The target was an S26 family signal peptidase, a type of enzyme that trims signal peptides from exported proteins.

Target sequence: MGMLDAMAARVVAGATVEFKPTGSSMIPLIRSRQSVKVAPVDPSKLQVGDIVLARVHGSVYLHLVSALDVPGGRVQISNNRGQVNGWTGHDRVFGICVSVDGVTRPGAEGKMRTPEGEPQDR

The starting binder was a helical minibinder of 89 residues: QSESEKFRRLFRRIAEILMRIVERLARAYGGNSRAFAEAQWRLELFLKQLEDDDTDFEELRDIAREILRYIMKFLRKFLKKNGFKRRRQ

The predicted pose of the binder on its target:
């Protein structure tokens, strides 16, 4: 079980996670020593250019939304080197990158999934 | 000084100039536009990467290429939309 799989499980459970991804991925220009924050996402609000934590063909990626199939409820996931990972359904898009090294991604907060619990009046 | 140090110094200056240009345009023409916000975000992040001495030089060159491509495309679209209304003969 890789780091991204572990982070995906936490985000599916409703947590916002912060971690330093590894590898040579181009997205989002954070390949070395940069910390990313990923929050649960409402996939219906995704737009091209968003950076998401998603499963495509069994592998979990932290990559770009490169295209949308709105009628089909699907998004295309690609790296920043022109390689398409594939299309995946909304149920396999777990989170959205809300910041890199503390620099807030514009518009990401409006796409976060509403917490499952209601505000408690206690 | 190494090629990496020369590159970092040059591109820090370029990024700072581009940031000022984008900020001025945002204040004048489009302050809440997602396109201006994305451009500012990419430049801010690039400045942080340039300060990280441990970032690989080849990676920095790739980042710089992608940022310049994005910023130039953004500026060209903005100028076309706000500076070139139609061609005249």

The site was mostly loop, with nonpolar residues such as Pro28, Leu29, Val100, Val103 and Pro106 among the charged Arg31, Asp50 and Arg105. The binder faced it with its second and third helices. Nothing was measured in a lab; all structures and binding effects were model predictions. Every swap was made in the binder's best version so far, called the parent sequence.

## Design 1: I63V/L79Y

Neither Ile63 nor Leu79, both on the third helix, had a steady target contact. When I63V/L79Y was introduced, predicted binding improved, making this the parent sequence. Val63 grazed the target's Ile27, Pro28 and Arg31, while Tyr79 stayed clear. Such light contacts hardly explained the gain.

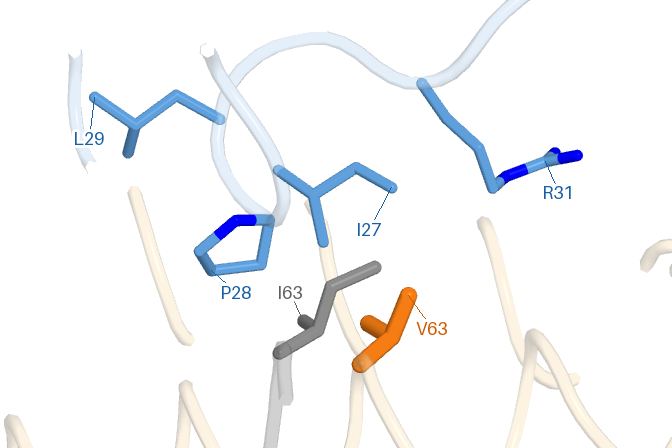
I63V near Ile27, Pro28 and Arg31, with the old side chain gray, the new one orange and target residues blue. Each close-up shows one of several predicted models, with close polar atoms joined by dashes; the text follows the consensus of the predictions, so the two can differ.

## Design 2: A37G/E38S

On the second helix, Ala37 rested against the target's Pro106 and Glu38 formed a salt bridge with its Arg105. Taken together, A37G/E38S appeared to strongly disfavor predicted binding. The binder could not be placed reliably. Serine lacks the bridging charge and glycine tends to loosen helices, so either may have hurt.

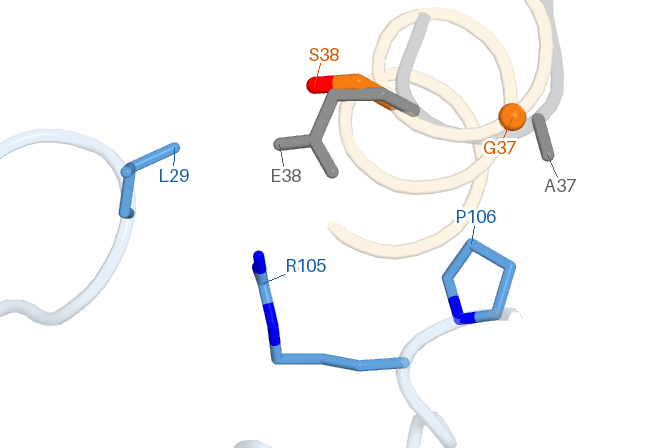
A37G/E38S beside the target's Arg105 and Pro106.

## Design 3: E38T/I67V

Glu38 paired with the target's Arg105, and the third helix's Ile67 leaned on its Pro28. As a result of E38T/I67V, much of the predicted affinity was lost. Neither shorter side chain held a steady contact, and the missing salt bridge was again a suspect.

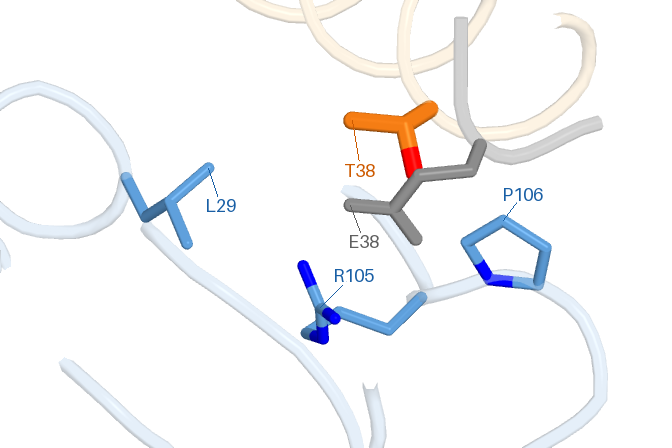
E38T near the target's Leu29, Arg105 and Pro106.

## Design 4: T55I/E59Q/E66F

Thr55, in a binder loop, hydrogen-bonded to the target's Arg31; on the third helix, Glu59 bridged to that arginine and Glu66 touched Pro28. With T55I/E59Q/E66F introduced, modelled binding held steady, and the parent sequence stayed. Ile55 lay against Arg31, Gln59 only brushed it, and Phe66 spread across the target's Pro28, Leu29 and Asn80. Added packing may have offset the lost polar bonds.

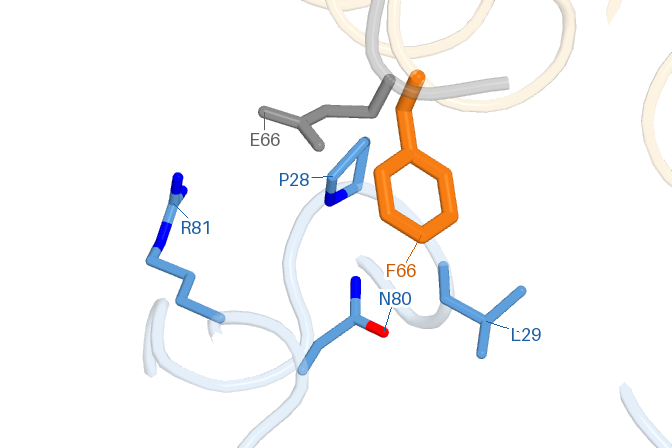
E66F beside the target's Pro28, Leu29 and Asn80.

## Design 5: E38K/R42E

Glu38 bridged to the target's Arg105, and Arg42, a helical turn along, lay against its Leu29. As a pair, the charge reversals E38K/R42E appeared to weigh heavily against predicted binding. No dependable complex emerged. Lys38 would have faced another positive charge, a plausible source of repulsion.

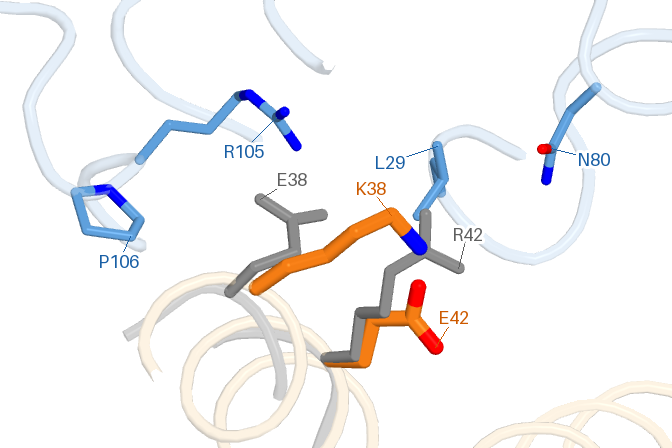
E38K/R42E near the target's Leu29 and Arg105.

## Design 6: A37S/L45F

Ala37 touched the target's Pro106, while Leu45, on the second helix, nestled among its Leu29, Val100 and Val103. A37S/L45F brought a large loss of expected affinity. Ser37 still met Pro106, but Phe45 traded Leu29 and Val103 for Gln34. The ring may have been too bulky, or serine too polar.

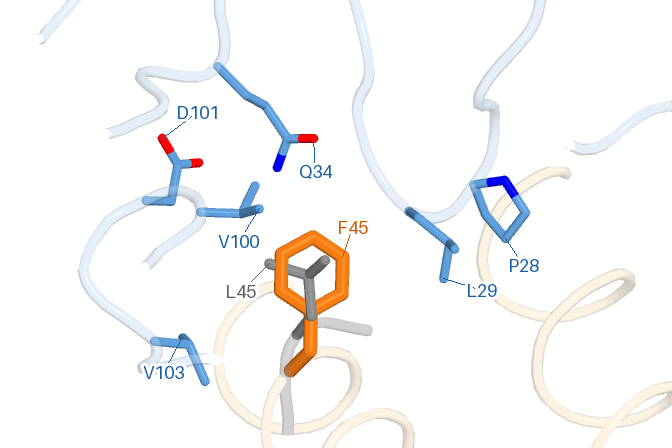
L45F among the target's Leu29, Gln34, Val100 and Val103.

## Design 7: L45H/V63F

Leu45 sat against the target's Leu29, Val100 and Val103, and Val63 skimmed its Ile27, Pro28 and Arg31. When L45H/V63F entered the parent sequence, predicted binding declined sharply. His45 hydrogen-bonded to Gln34 and the Leu29 backbone, and Phe63 pressed on Pro28 and Arg31. Despite these new contacts, either ring could have crowded the interface.

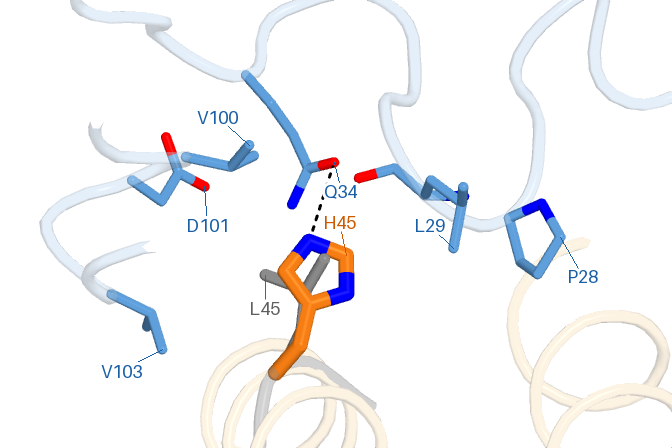
L45H near the target's Leu29, Gln34 and Val100.

## Design 8: E66M

Glu66 rested on the target's Pro28. Taken on its own, E66M appeared to favor predicted binding, and it was carried forward. Met66 reached Ile27 as well as Pro28. A flexible, nonpolar side chain probably suited this greasy stretch of loop better than a charged one.

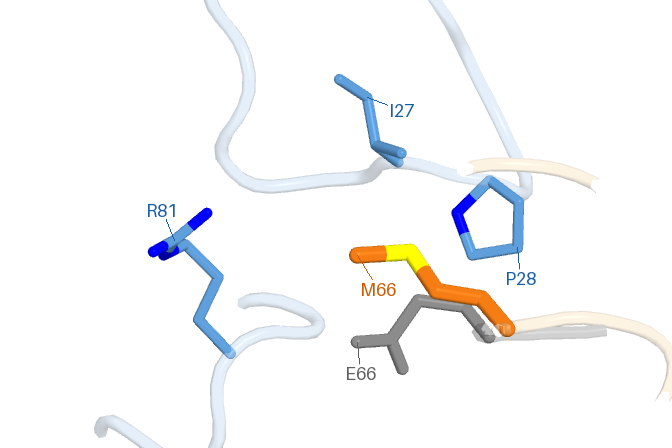
E66M beside the target's Ile27 and Pro28.

## Design 9: R34E/L45Y

Arg34, on the second helix, hydrogen-bonded to the target's Gln47 and Val48 backbone and bridged to Asp50, though it lay near the positive Lys111. Leu45 touched Leu29 and Val100. Following R34E/L45Y, computed affinity fell steeply. The binder's position became uncertain. Glu34 may have been repelled by Asp50, and Tyr45 may have been too large.

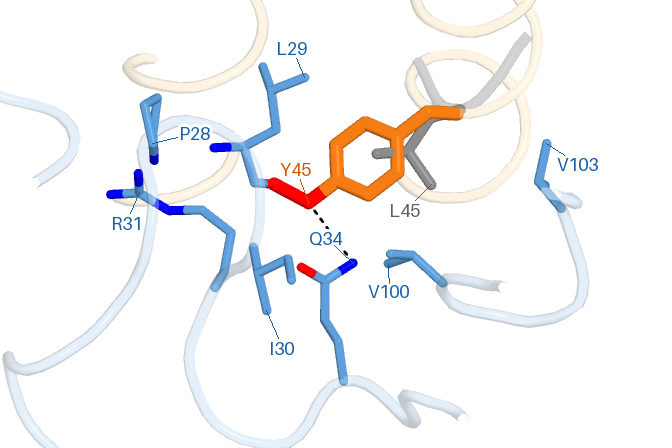
L45Y near the target's Leu29, Gln34 and Val100.

## Design 10: L45M/T55V/I67T

Leu45 met the target's Leu29 and Val100, Thr55 hydrogen-bonded to its Arg31, and Ile67 touched its Pro28. Once L45M/T55V/I67T was introduced, modelled binding improved, and all three swaps were kept. Met45 settled on Val100 and Val103, Val55 lay along Arg31, and Thr67 just reached Pro28. The binder's Gln49 also picked up a hydrogen bond to Arg31, perhaps replacing the one from Thr55. No single swap could be credited.

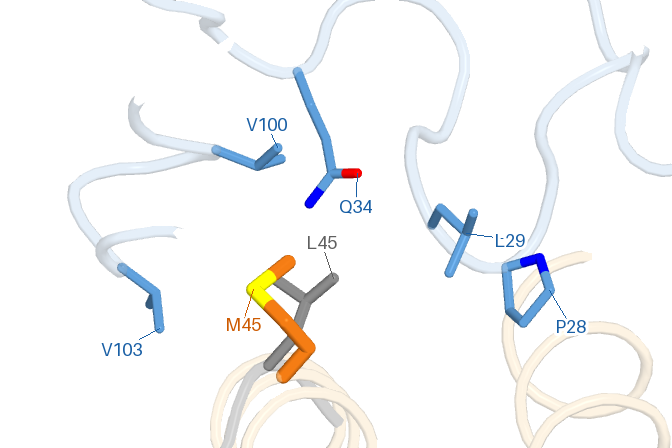
L45M near the target's Leu29, Val100 and Val103.

## Design 11: Q49Y

Gln49, late in the second helix, hydrogen-bonded to the target's Arg31. By itself, Q49Y appeared to strongly disfavor predicted binding. Tyr49 kept a hydrogen bond and added packing against Pro28 and Arg31, so lost contacts were not the explanation. The ring's bulk may have fitted poorly.

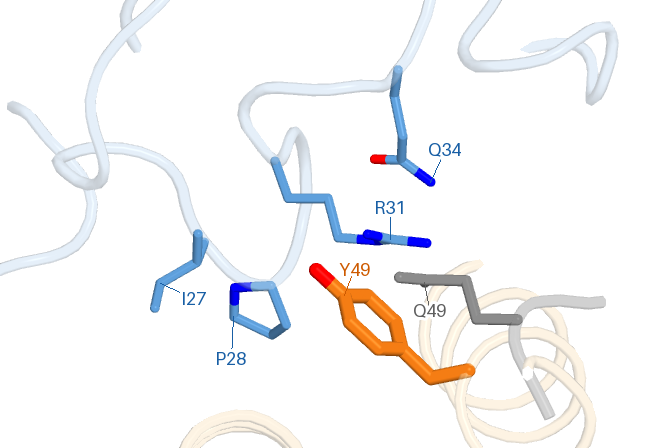
Q49Y beside the target's Pro28 and Arg31.

## Design 12: A26G/V63L/M66E

Ala26, on the first helix, had no stable target contact; Val63 touched the target's Pro28, and Met66 its Ile27 and Pro28. As a result of A26G/V63L/M66E, predicted affinity dropped greatly. Gly26 remained out of contact, Leu63 only grazed Pro28 and Arg31, and Glu66 lost Ile27. Undoing E66M likely contributed, possibly alongside a loosened first helix.

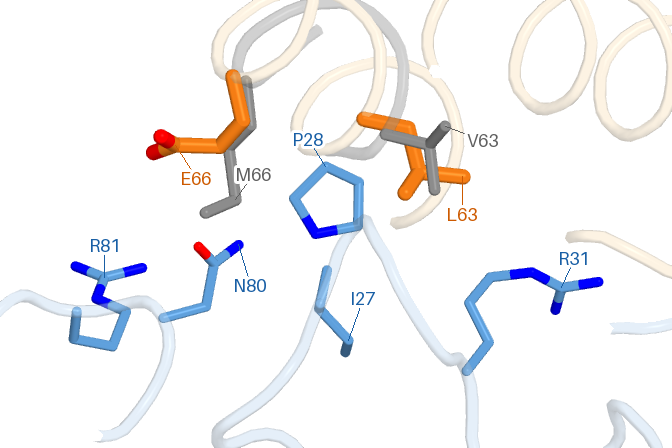
V63L/M66E near the target's Ile27, Pro28 and Arg31.

## Design 13: R42M/K48E/E59D

Arg42 lay on the target's Leu29, Lys48 on its Val103, and Glu59 bridged to its Arg31. With R42M/K48E/E59D in place, expected binding declined markedly. Met42 touched both Pro28 and Leu29, but Glu48 and Asp59 scarcely reached their partners. Aspartate kept the charge yet seemed too short for the bridge.

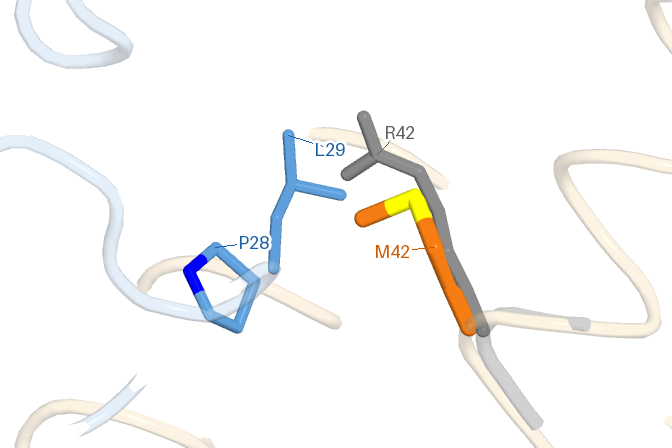
R42M beside the target's Pro28 and Leu29.

## Design 14: E38W/K48Q

Glu38 paired with the target's Arg105, and Lys48 leaned on its Val103. Together, E38W/K48Q appeared to disfavor predicted binding. Trp38 lay across Arg105 and Pro106, Gln48 brushed Asp101 and Val103, and the binder's Trp41 lost its packing on Val103. The ring may have compensated only partly for the salt bridge.

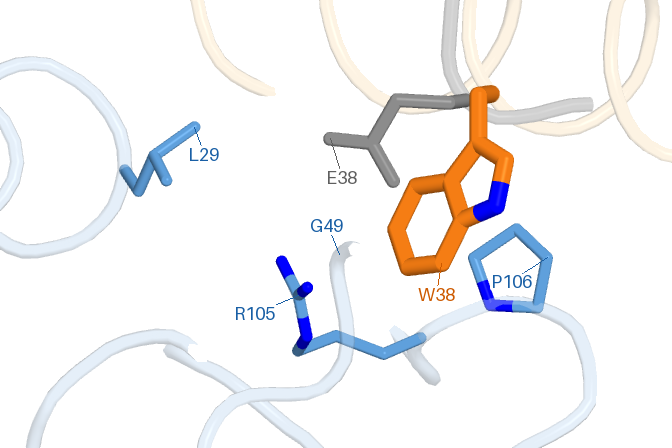
E38W beside the target's Arg105 and Pro106.

## Design 15: E38T/R42L

Glu38 held its bridge to the target's Arg105, and Arg42 its contact with Leu29. E38T/R42L cost a great deal of computed affinity. Thr38 only skimmed Leu29 and Pro106, while Leu42 met Pro28 and Leu29. Farther along, the binder's Gln49 and Val55 let go of Arg31, suggesting a shifted fit.

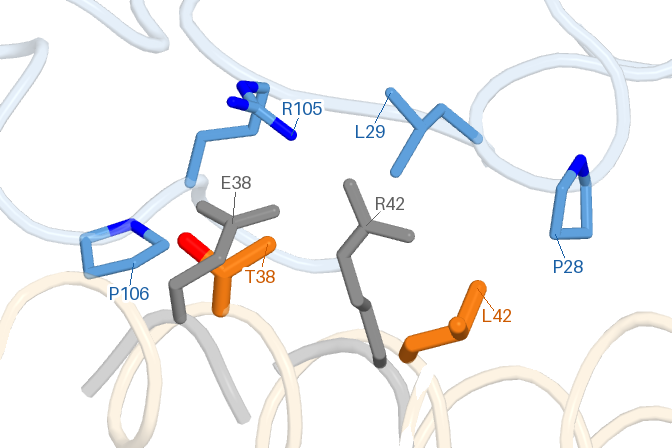
E38T/R42L near the target's Pro28, Leu29 and Pro106.

## Design 16: R34H/R42S

Arg34 bonded to the target's Gln47 and Asp50, close to the positive Arg105 and Lys111, while Arg42 touched Leu29. When R34H/R42S was introduced, predicted binding declined steeply. No trustworthy arrangement was found. Histidine, shorter and mostly uncharged, probably could not sustain the Asp50 bridge, and serine offered little to Leu29.

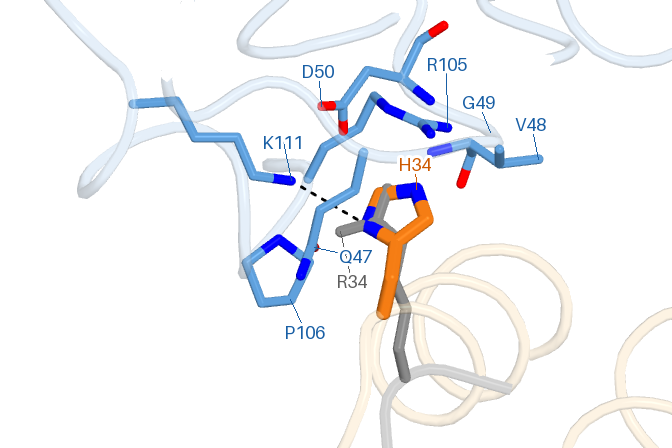
R34H near the target's Gln47, Asp50 and Lys111.

## Design 17: M45H

Met45 rested on the target's Val100 and Val103. Taken alone, M45H appeared neutral for predicted binding, and methionine stayed. His45 touched Leu29 and Val100 and hydrogen-bonded to the Leu29 backbone, perhaps making up for leaving Val103. This tolerance cast suspicion on V63F in design 7, although the parent sequences differed.

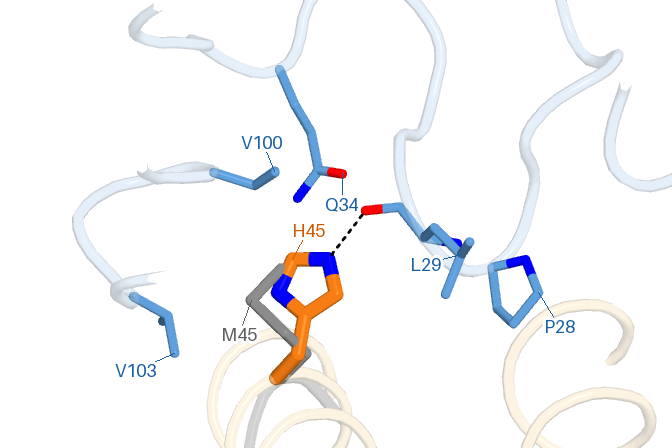
M45H among the target's Leu29, Val100 and Val103.

## Design 18: Q49D/D62E

Gln49 hydrogen-bonded to the target's Arg31, and Asp62, on the third helix, had no lasting contact. As a result of Q49D/D62E, predicted affinity was gained, giving a new parent sequence. Asp49 formed a salt bridge with Arg31, and the longer Glu62 reached the target's Arg81 for another. Either charge pairing, or both, could have helped.

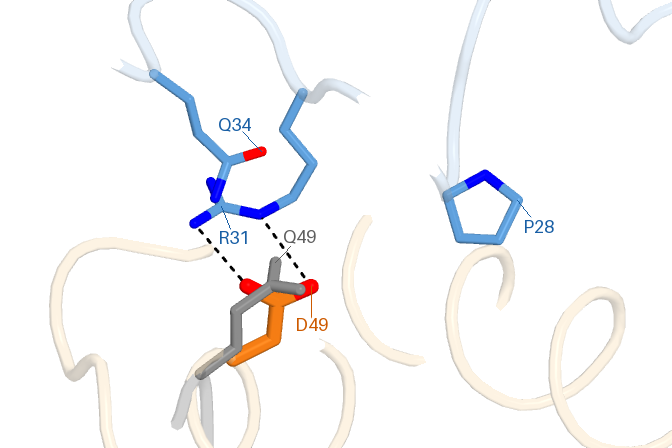
Q49D beside the target's Arg31.

## Design 19: R42Q/D49S/F78V

Arg42 touched the target's Leu29, Asp49 bridged to its Arg31, and the third helix's Phe78 had no steady contact. When R42Q/D49S/F78V was introduced, modelled binding held steady, leaving the parent sequence unchanged. Gln42 still met Leu29, Ser49 hydrogen-bonded to Arg31, and Val78 stayed clear. A small polar partner for Arg31 seemed sufficient here.

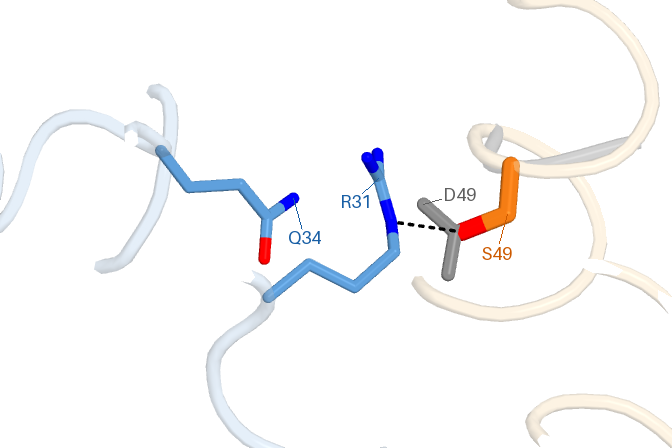
D49S near the target's Arg31 and Gln34.

## What this target wants

The best binder was design 18, which carried L45M/Q49D/T55V/D62E/I63V/E66M/I67T/L79Y. It was predicted to bind far better than the start, with a confidently modelled interface.

Final sequence: QSESEKFRRLFRRIAEILMRIVERLARAYGGNSRAFAEAQWRLEMFLKDLEDDDVDFEELREVARMTLRYIMKFLRKFYKKNGFKRRRQ

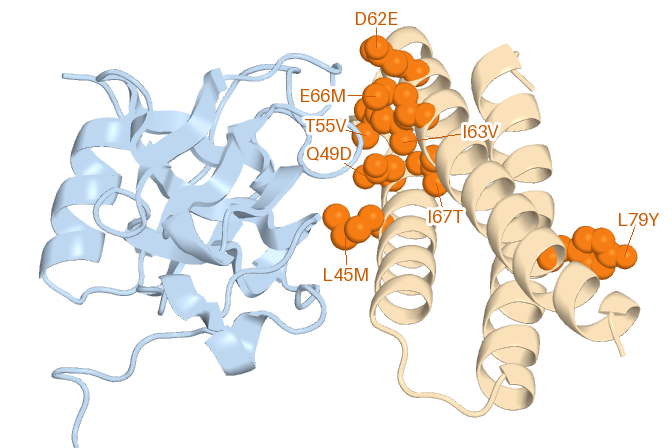
The final complex, with the target pale blue, the binder pale orange and side chains that differ from the start as orange spheres.

The predictions favored a nonpolar center flanked by complementary charges. Trp41, never swapped, lay across the target's Leu29, Val100, Val103, Arg105 and Pro106 and hydrogen-bonded to the backbone of Val103 and Thr104. Around it, the binder's Ala37 covered Pro106, and Glu44, Met45 and Lys48 covered Val103. Position 45 accepted methionine or histidine, and position 42 arginine or glutamine. On the third helix, the favored residues were a compact Val63 against Pro28 and a flexible Met66 against Ile27 and Pro28.

At the edges, the predictions favored Arg34 for the target's Asp50, Glu38 for Arg105 and Glu62 for Arg81. Arg31 was best served by Asp49, Asp52, Val55 and Glu59, with serine tolerated at 49.

They argued against tyrosine at 49 and, less directly, against replacing Arg34 or Glu38, phenylalanine or tyrosine at 45, larger residues at 63, and glycine within the helices. Those latter swaps always came with others, so their individual costs remained uncertain.